Side-chain replacements in a minibinder against a CheW-like protein

The target, a CheW-like domain-containing protein from Bacillales: MENSQKVVVFDSGNEEYAISIETVLSIEKNDTITPIPHLPSFMLGIINVRGELVPVLDFEEILYHRSSEDFEQAKILVLKTNQLSLAIRVKDAKEIIDIEPENLKQVGLVAYSNTTYFTAIAHLEDRLITMVDPAILVNSLDGMKEIQEYMNEVKKEQISI

The starting binder, 63 residues long: NRMTPDELFDAFDELYVEKKLSLSDDERDELRAAYRRMRRYKKEGNLDEKREEFEDLYRRLAQ

Predicted starting complex, target first:
């Protein structure tokens, strides 16, 4: 039996992206990010999600090497990768949809691909939605180890923000 | 060599993923329009007959 895949669709760089809903713990409003100096520029800061401190990464900066604007409608996708240890800020996340398997084409299996974290393309009428594996993306980032070490120290101290 | 209809879709998917971070907005719009036309022609049963325009577009954008 083939099952549809439920995904969160979001915008970045005038393109549509999606992440499997199974990896999304929550979608938070873009406010109350506490910036942290001396960490990689794509780290916007930390947020408190129901008592857990979570680093927030700038998705547009990771992909396009430019800082995103602080849009009022921006959303923070809290992800359960590495046991729910991170979030990404995206331009907008208005939509949760089901993608039928026949509309989803796996990509990035070719050795010459430079975008291995783009795992599939969803074809929905005139929309092209790029599927992203956040664990693959994050594992490709310089400085993620420093961020994780910082977060481990902050969580051990249980600092209230 | 000629691409089958399925090979055309596969080639465009790989091109889009490989190039999407570097293509202009106009080029991405052109790809979306090409996908729409390819889907229509495939449904009508004449995509193989029309494939040359898409092979030409693919070669141009893959440069």

The site combined hydrophobic target residues from strands (Val107, Ile121, Leu128), a helix (Leu63, Tyr64) and a loop (Phe118) with polar ones such as Asn14, Glu15, Lys105 and His123. The binder met it with helix 1, including positions 10 to 21, and helix 2, including positions 25 to 39. All structures and outcomes here were computed rather than measured, and real binding may differ.

Each variant was made from, and compared with, the best design so far, called the reference. Replacements always refer to the binder.

1. If Leu21→Pro were made in the starting design, binding would probably be compromised. Leu21 had rested against target Leu63, Tyr64 and Phe118, and with proline the binder could not be placed reliably. Proline is shorter and constrains the backbone, which may have been awkward in this particular sequence, but there were no dependable contacts to confirm a cause. The reference stayed.

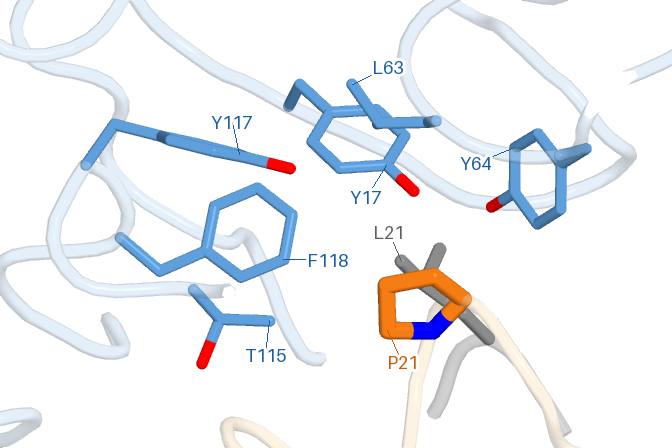
Leu21→Pro, with the old side chain in gray, the new one in orange, and target residues including Leu63, Tyr64 and Phe118 in blue. Each close-up shows one of several predicted models, with close polar atoms joined by dashes; some don't hold up in repeat predictions, and the text doesn't count them.

2. The predicted consequence of Glu14→Gln with Val17→Ala was preserved binding. Glu14 had only grazed target Val110, whereas glutamine hydrogen-bonded to the backbone of target Gly108. Alanine kept valine's contact with target Val107 and its backbone hydrogen bond to target Thr115, but no longer reached target Phe118 or Ile121. Gains and losses may have balanced, or each mattered little. Neither replacement was kept.

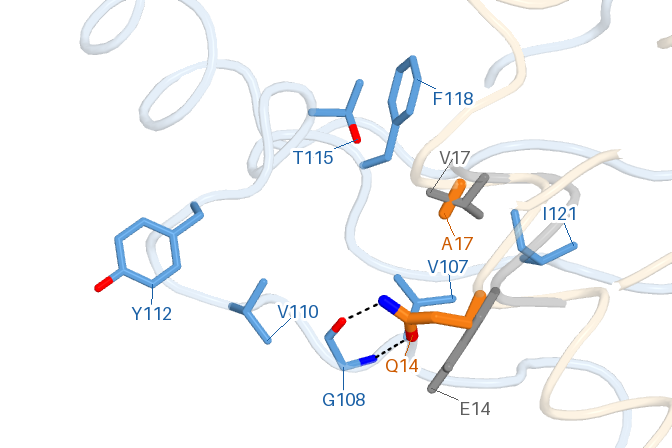
Glu14→Gln and Val17→Ala, with target Val107, Gly108, Val110, Thr115, Phe118 and Ile121.

3. All told, the variant with Glu14→Gln alone was predicted to bind much like the reference. Glutamine exchanged a faint contact with target Val110 for equally faint ones with target Val107, Gly108 and Tyr112. The negative charge at this peripheral position therefore seemed dispensable, and the reference was unchanged.

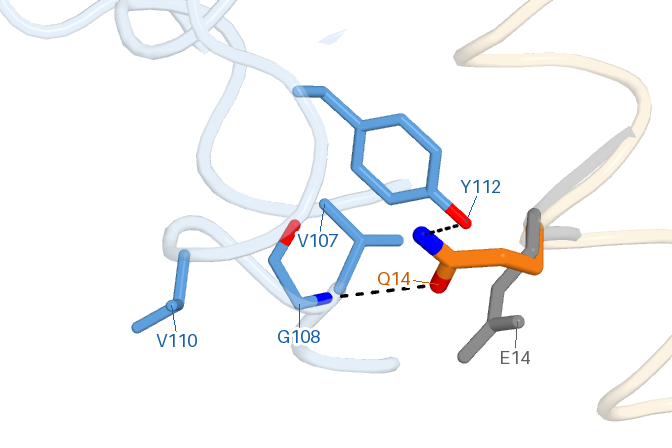
Glu14→Gln beside target Val107, Gly108, Val110 and Tyr112.

4. The likely effect of Tyr35→Phe was that binding became neither stronger nor weaker. Both rings lay against target His123 and Leu128, suggesting that the aromatic surface did the work and the hydroxyl added little. Binder Arg36 stopped packing against target Asp126 at no evident cost. The variant was set aside.

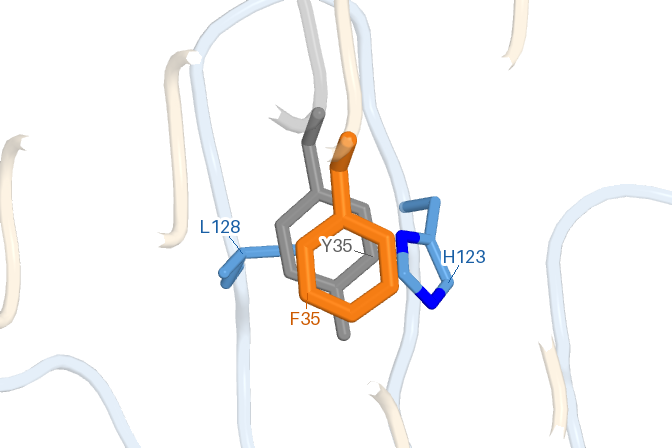
Tyr35→Phe with target His123 and Leu128.

5. Under Tyr16→Trp with Tyr35→Phe, modelled binding was preserved. Tyr16 had hydrogen-bonded to target Glu15 and covered target Ile121 and Leu128. The larger tryptophan retained that hydrophobic cover, leaned on target Glu15 and hydrogen-bonded to target Thr130, against which binder Lys20 no longer packed. Phe35 behaved as before. This looked like an even exchange, and it was not carried forward.

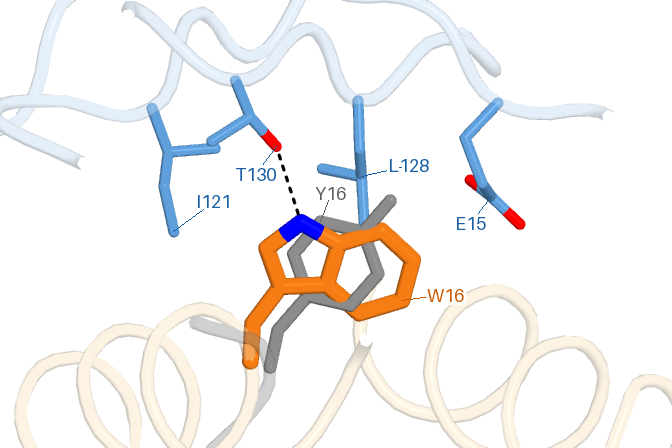
Tyr16→Trp among target Glu15, Ile121, Leu128 and Thr130.

6. If Lys20→Leu and Asp25→Tyr were made together, binding would probably be severely compromised. Lys20 had formed a salt bridge with target Glu15 and a hydrogen bond with target Tyr17, while Asp25 had hydrogen-bonded to target Asn14. No trustworthy arrangement of the complex emerged. Lost polar contacts or tyrosine's bulk could have been responsible, but this pair could not apportion the blame. Both were dropped.

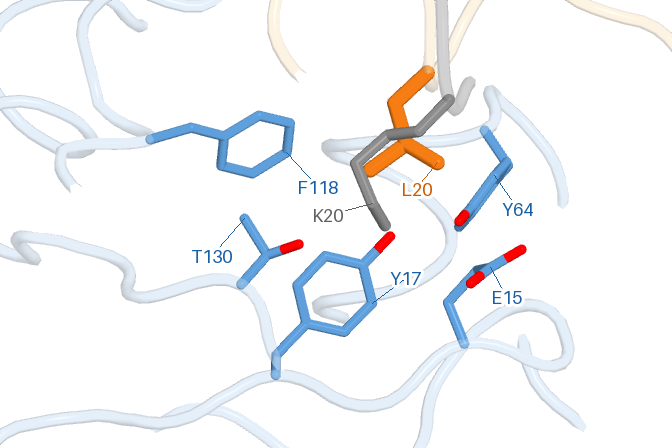
Lys20→Leu with target Glu15, Tyr17, Tyr64, Phe118 and Thr130.

7. The computed consequence of Asp13→Val, Lys20→Leu and Tyr35→Phe was preserved binding. Val13 traded aspartate's hydrogen bond to target His123 for packing against target Lys105 and Ile121. Leu20 lacked lysine's polar bonds but fitted against target Glu15, Tyr17, Phe118 and Thr130. Phe35 held only target Leu128, while binder Phe9 met target His123. The reference stayed, but leucine's acceptability here cast suspicion on Asp25→Tyr in variant 6.

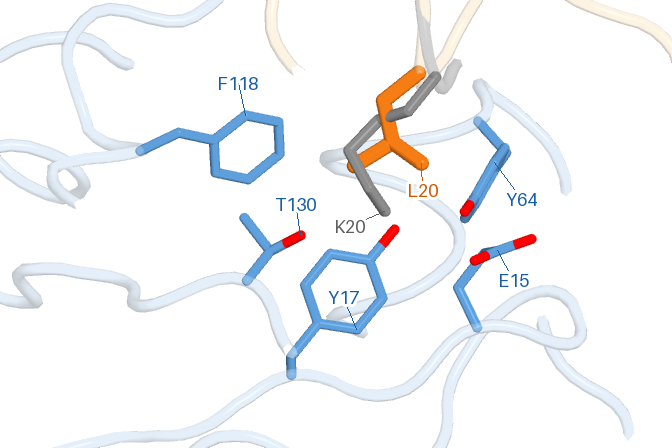
Lys20→Leu amid target Glu15, Tyr17, Tyr64, Phe118 and Thr130.

8. All told, the Val17→Ala, Arg32→Lys and Tyr35→Phe variant was predicted to bind more strongly. Ala17 again kept target Val107 and Thr115 while releasing target Phe118 and Ile121. Lys32 maintained the salt bridge to target Glu15, and Phe35 stayed on target His123 and Leu128. Elsewhere, binder Asp13 gained packing against target Lys105, and binder Glu14 engaged target Val107 and the Gly108 backbone. Smaller side chains may have let the helices settle differently, though no single replacement could be credited. All three entered the new reference.

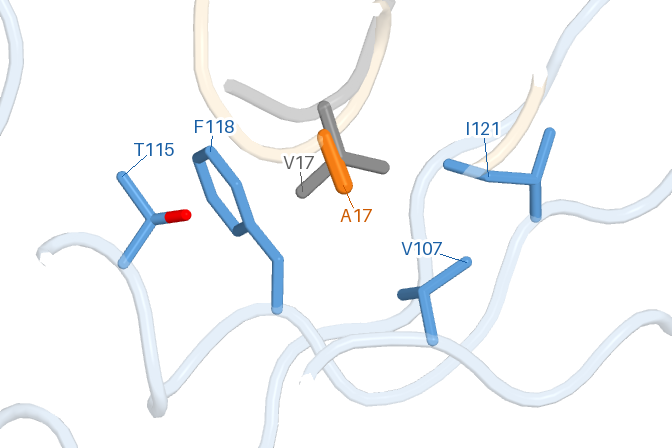
Val17→Ala with target Val107, Thr115, Phe118 and Ile121.

9. The likely effect of Tyr16→Trp on this reference was no real change in binding. Tryptophan again covered target Glu15, Ile121 and Leu128 and moved the hydrogen bond from target Glu15 to Thr130. Meanwhile binder Lys20, one helical turn away, lost its salt bridge to target Glu15 and its own hydrogen bond to target Thr130. The two side chains appeared to compete for partners, and the variant was not adopted.

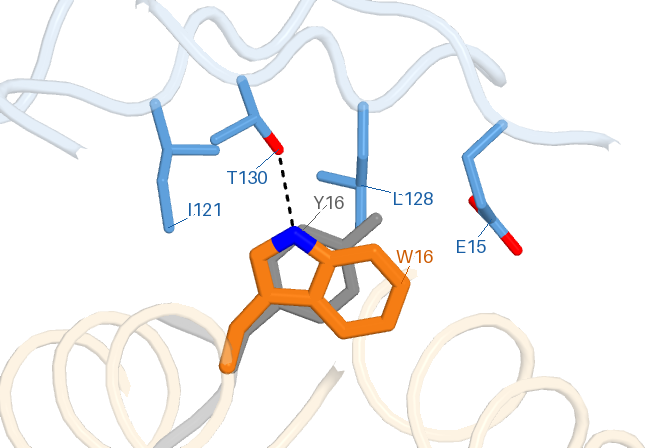
Tyr16→Trp beside target Glu15, Ile121, Leu128 and Thr130.

10. Under Glu18→Ala, predicted binding was improved. In the reference, Glu18 had hydrogen-bonded to target Ser113 and the backbone of target Asn114, whereas alanine simply touched target Tyr112. Hydrogen bonds do not always repay the cost of immobilizing a charged side chain and stripping away its water, and alanine also favors helices. Either effect might have contributed. This variant became the reference.

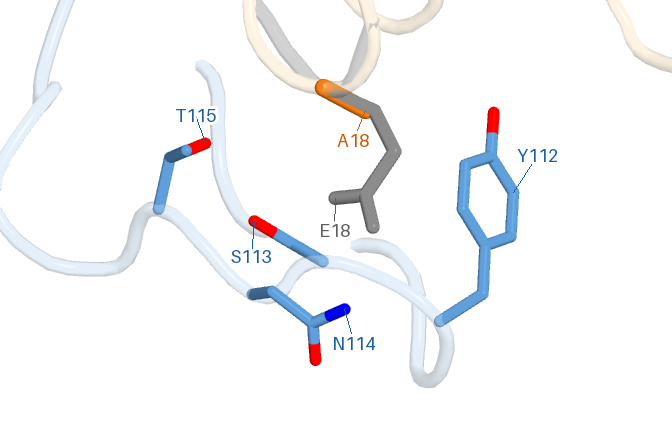
Glu18→Ala with target Tyr112, Ser113, Asn114 and Thr115.

11. If Tyr16→Trp and Lys20→Leu were now made together, binding would probably be improved. Trp16 made its familiar contacts, including the hydrogen bond to target Thr130. Leu20 gave up lysine's salt bridge and hydrogen bond but nestled against target Glu15, Tyr17, Phe118 and Thr130. Binder Asp25 regained its hydrogen bond to target Asn14, while binder Ala18 left target Tyr112. Leucine needs no polar partner, so it plausibly suited tryptophan better than lysine had. The pair was carried forward.

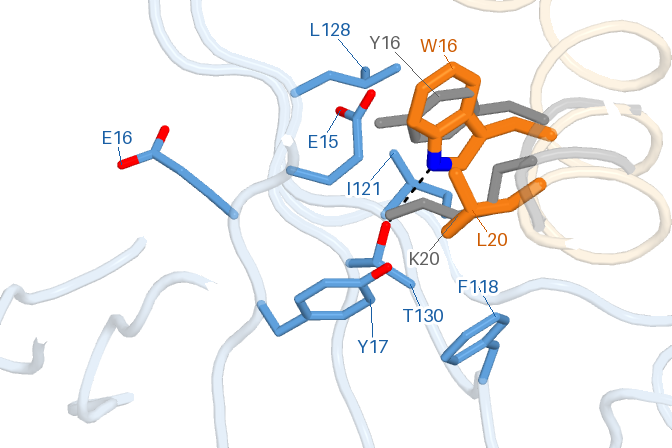
Tyr16→Trp and Lys20→Leu, with target Glu15, Tyr17, Phe118, Ile121, Leu128 and Thr130.

12. The expected consequence of Asp13→Phe with Glu14→Asp was weakened binding. Phe13 spread over target Lys105, Ile121 and His123 but lost aspartate's hydrogen bond to that histidine. Glu14 had packed against target Val107 and Leu109, whereas the shorter Asp14 hardly reached the surface. Binder Arg39 also lost its hydrogen bond to the backbone of target Glu125. The added hydrophobic contact apparently did not cover these losses, and neither replacement was kept.

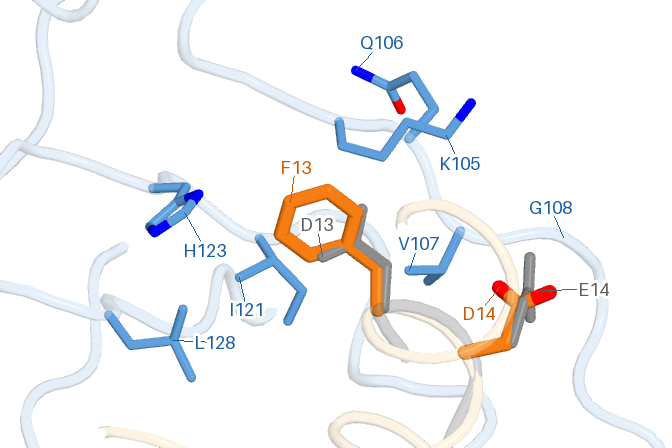
Asp13→Phe and Glu14→Asp, with target Lys105, Val107, Gly108, Ile121 and His123.

13. All told, the Asn46→Ser variant was expected to bind no differently. Position 46 lay in binder helix 3, where neither side chain made a lasting contact with the target, so exchanging one small polar residue for another presumably left the interface alone. The reference stood.

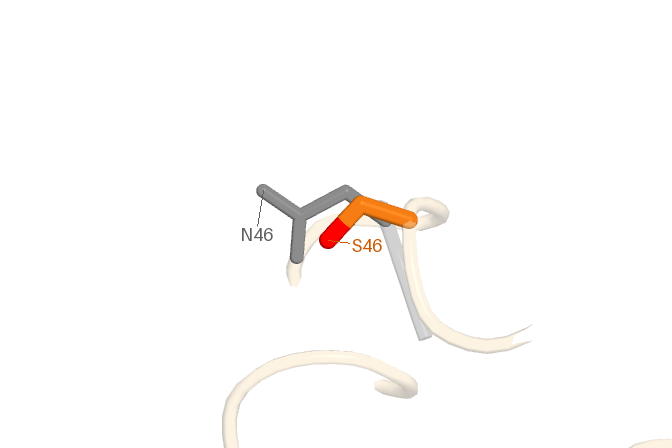
Asn46→Ser, with no target residue near enough to be drawn.

14. The likely effect of Ala17→Leu, Lys32→Phe and Phe35→Lys was that binding became far weaker. The binder had no dependable placement, leaving only the old contacts as clues. Leucine might have crowded target Val107, phenylalanine could not form the salt bridge to target Glu15, and lysine removed the ring that had covered target His123 and Leu128. Their shares could not be separated, and all were discarded.

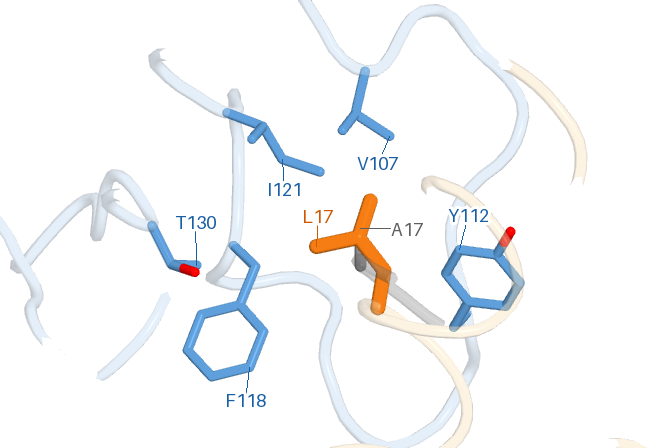
Ala17→Leu with target Val107, Tyr112, Phe118, Ile121 and Thr130.

15. Under Arg28→Tyr, modelled binding was greatly impaired. Arg28 had lain along target Glu15, which tyrosine only brushed, and binder Asp25 lost its hydrogen bond to target Asn14. A flexible, positive side chain probably suited this acidic spot better than a rigid, neutral ring. Because it came alone, this replacement showed that position 28 itself was sensitive. The reference kept arginine.

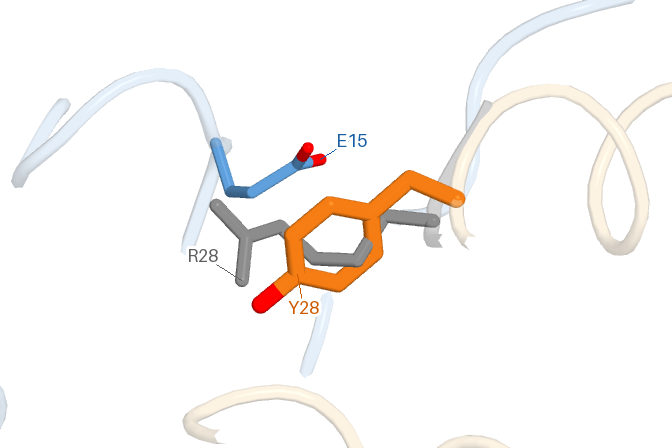
Arg28→Tyr beside target Glu15.

16. If Asp25→Val and Arg28→Ala were made, binding would probably be badly compromised. Valine could not reproduce the side-chain hydrogen bond to target Asn14, and alanine lacked arginine's reach toward target Glu15. The complex was too uncertain to yield new contacts, but the result agreed with variants 6 and 15 in suggesting that this part of helix 2 served as a polar anchor. The reference was retained.

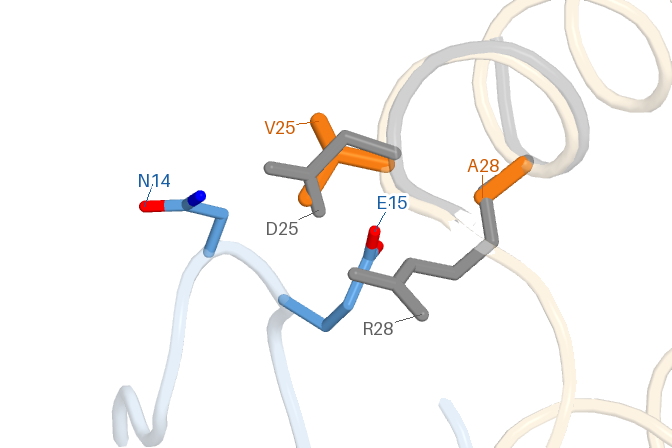
Asp25→Val and Arg28→Ala laid onto the reference's pose, with target Asn14 and Glu15.

17. The predicted consequence of Leu21→Pro in the current reference was preserved binding. Proline kept leucine's contacts with target Leu63, Tyr64 and Phe118 and added target Thr115, while binder Leu20 slipped off target Glu15. The same replacement had hurt in variant 1. Perhaps the intervening changes made the interface more forgiving, although the contacts did not establish why. Leu21 was retained.

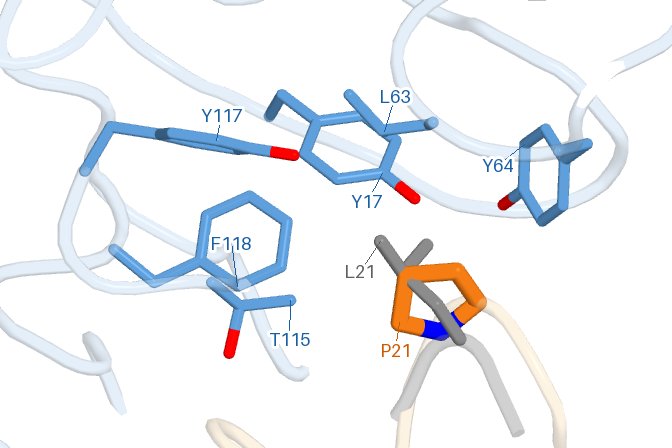
Leu21→Pro with target Leu63, Tyr64, Thr115 and Phe118.

The best design overall was variant 11, which carried Tyr16→Trp, Val17→Ala, Glu18→Ala, Lys20→Leu, Arg32→Lys and Tyr35→Phe. It was predicted to bind far better than the starting design, and its interface was modelled with confidence.

Its sequence: NRMTPDELFDAFDELWAAKLLSLSDDERDELKAAFRRMRRYKKEGNLDEKREEFEDLYRRLAQ

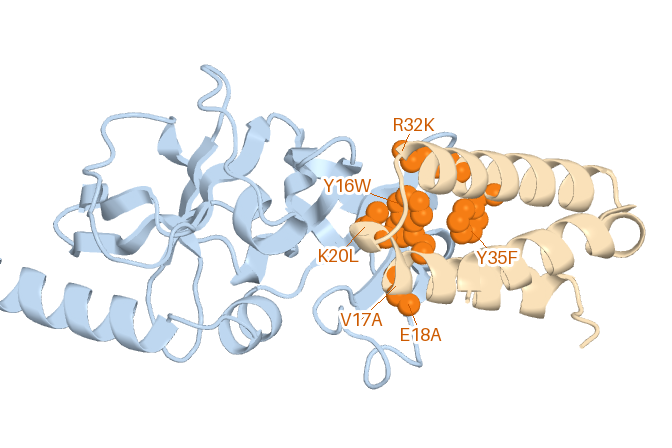
The whole final complex, with the target in pale blue, the binder in pale orange and side chains that differ from the start as orange spheres.

On binder helix 1, the predictions favored a largely hydrophobic face: Trp16 over target Ile121 and Leu128 with a hydrogen bond to target Thr130, Leu20 against target Tyr17 and Phe118, and Leu21 against target Leu63 and Tyr64. Small side chains suited binder positions 17 and 18, although only Ala18 showed a benefit on its own. Alongside these, binder Asp13 hydrogen-bonded to target His123, and binder Glu14 reached target Val107 and Leu109.

On helix 2, they favored polar and charged partners: Asp25 for target Asn14, positive residues at 28 and 32 for target Glu15, and Arg39, which was never varied, for the backbone of target Glu125. An aromatic ring at 35 covered target His123 and Leu128. They argued against tyrosine at 28 and, on evidence from combined replacements only, against hydrophobic residues at 25, a bulky 13 with a shortened 14, and a larger 17 with charge and ring swapped between 32 and 35. Proline at 21 brought no predicted gain and was tolerated only in the improved design.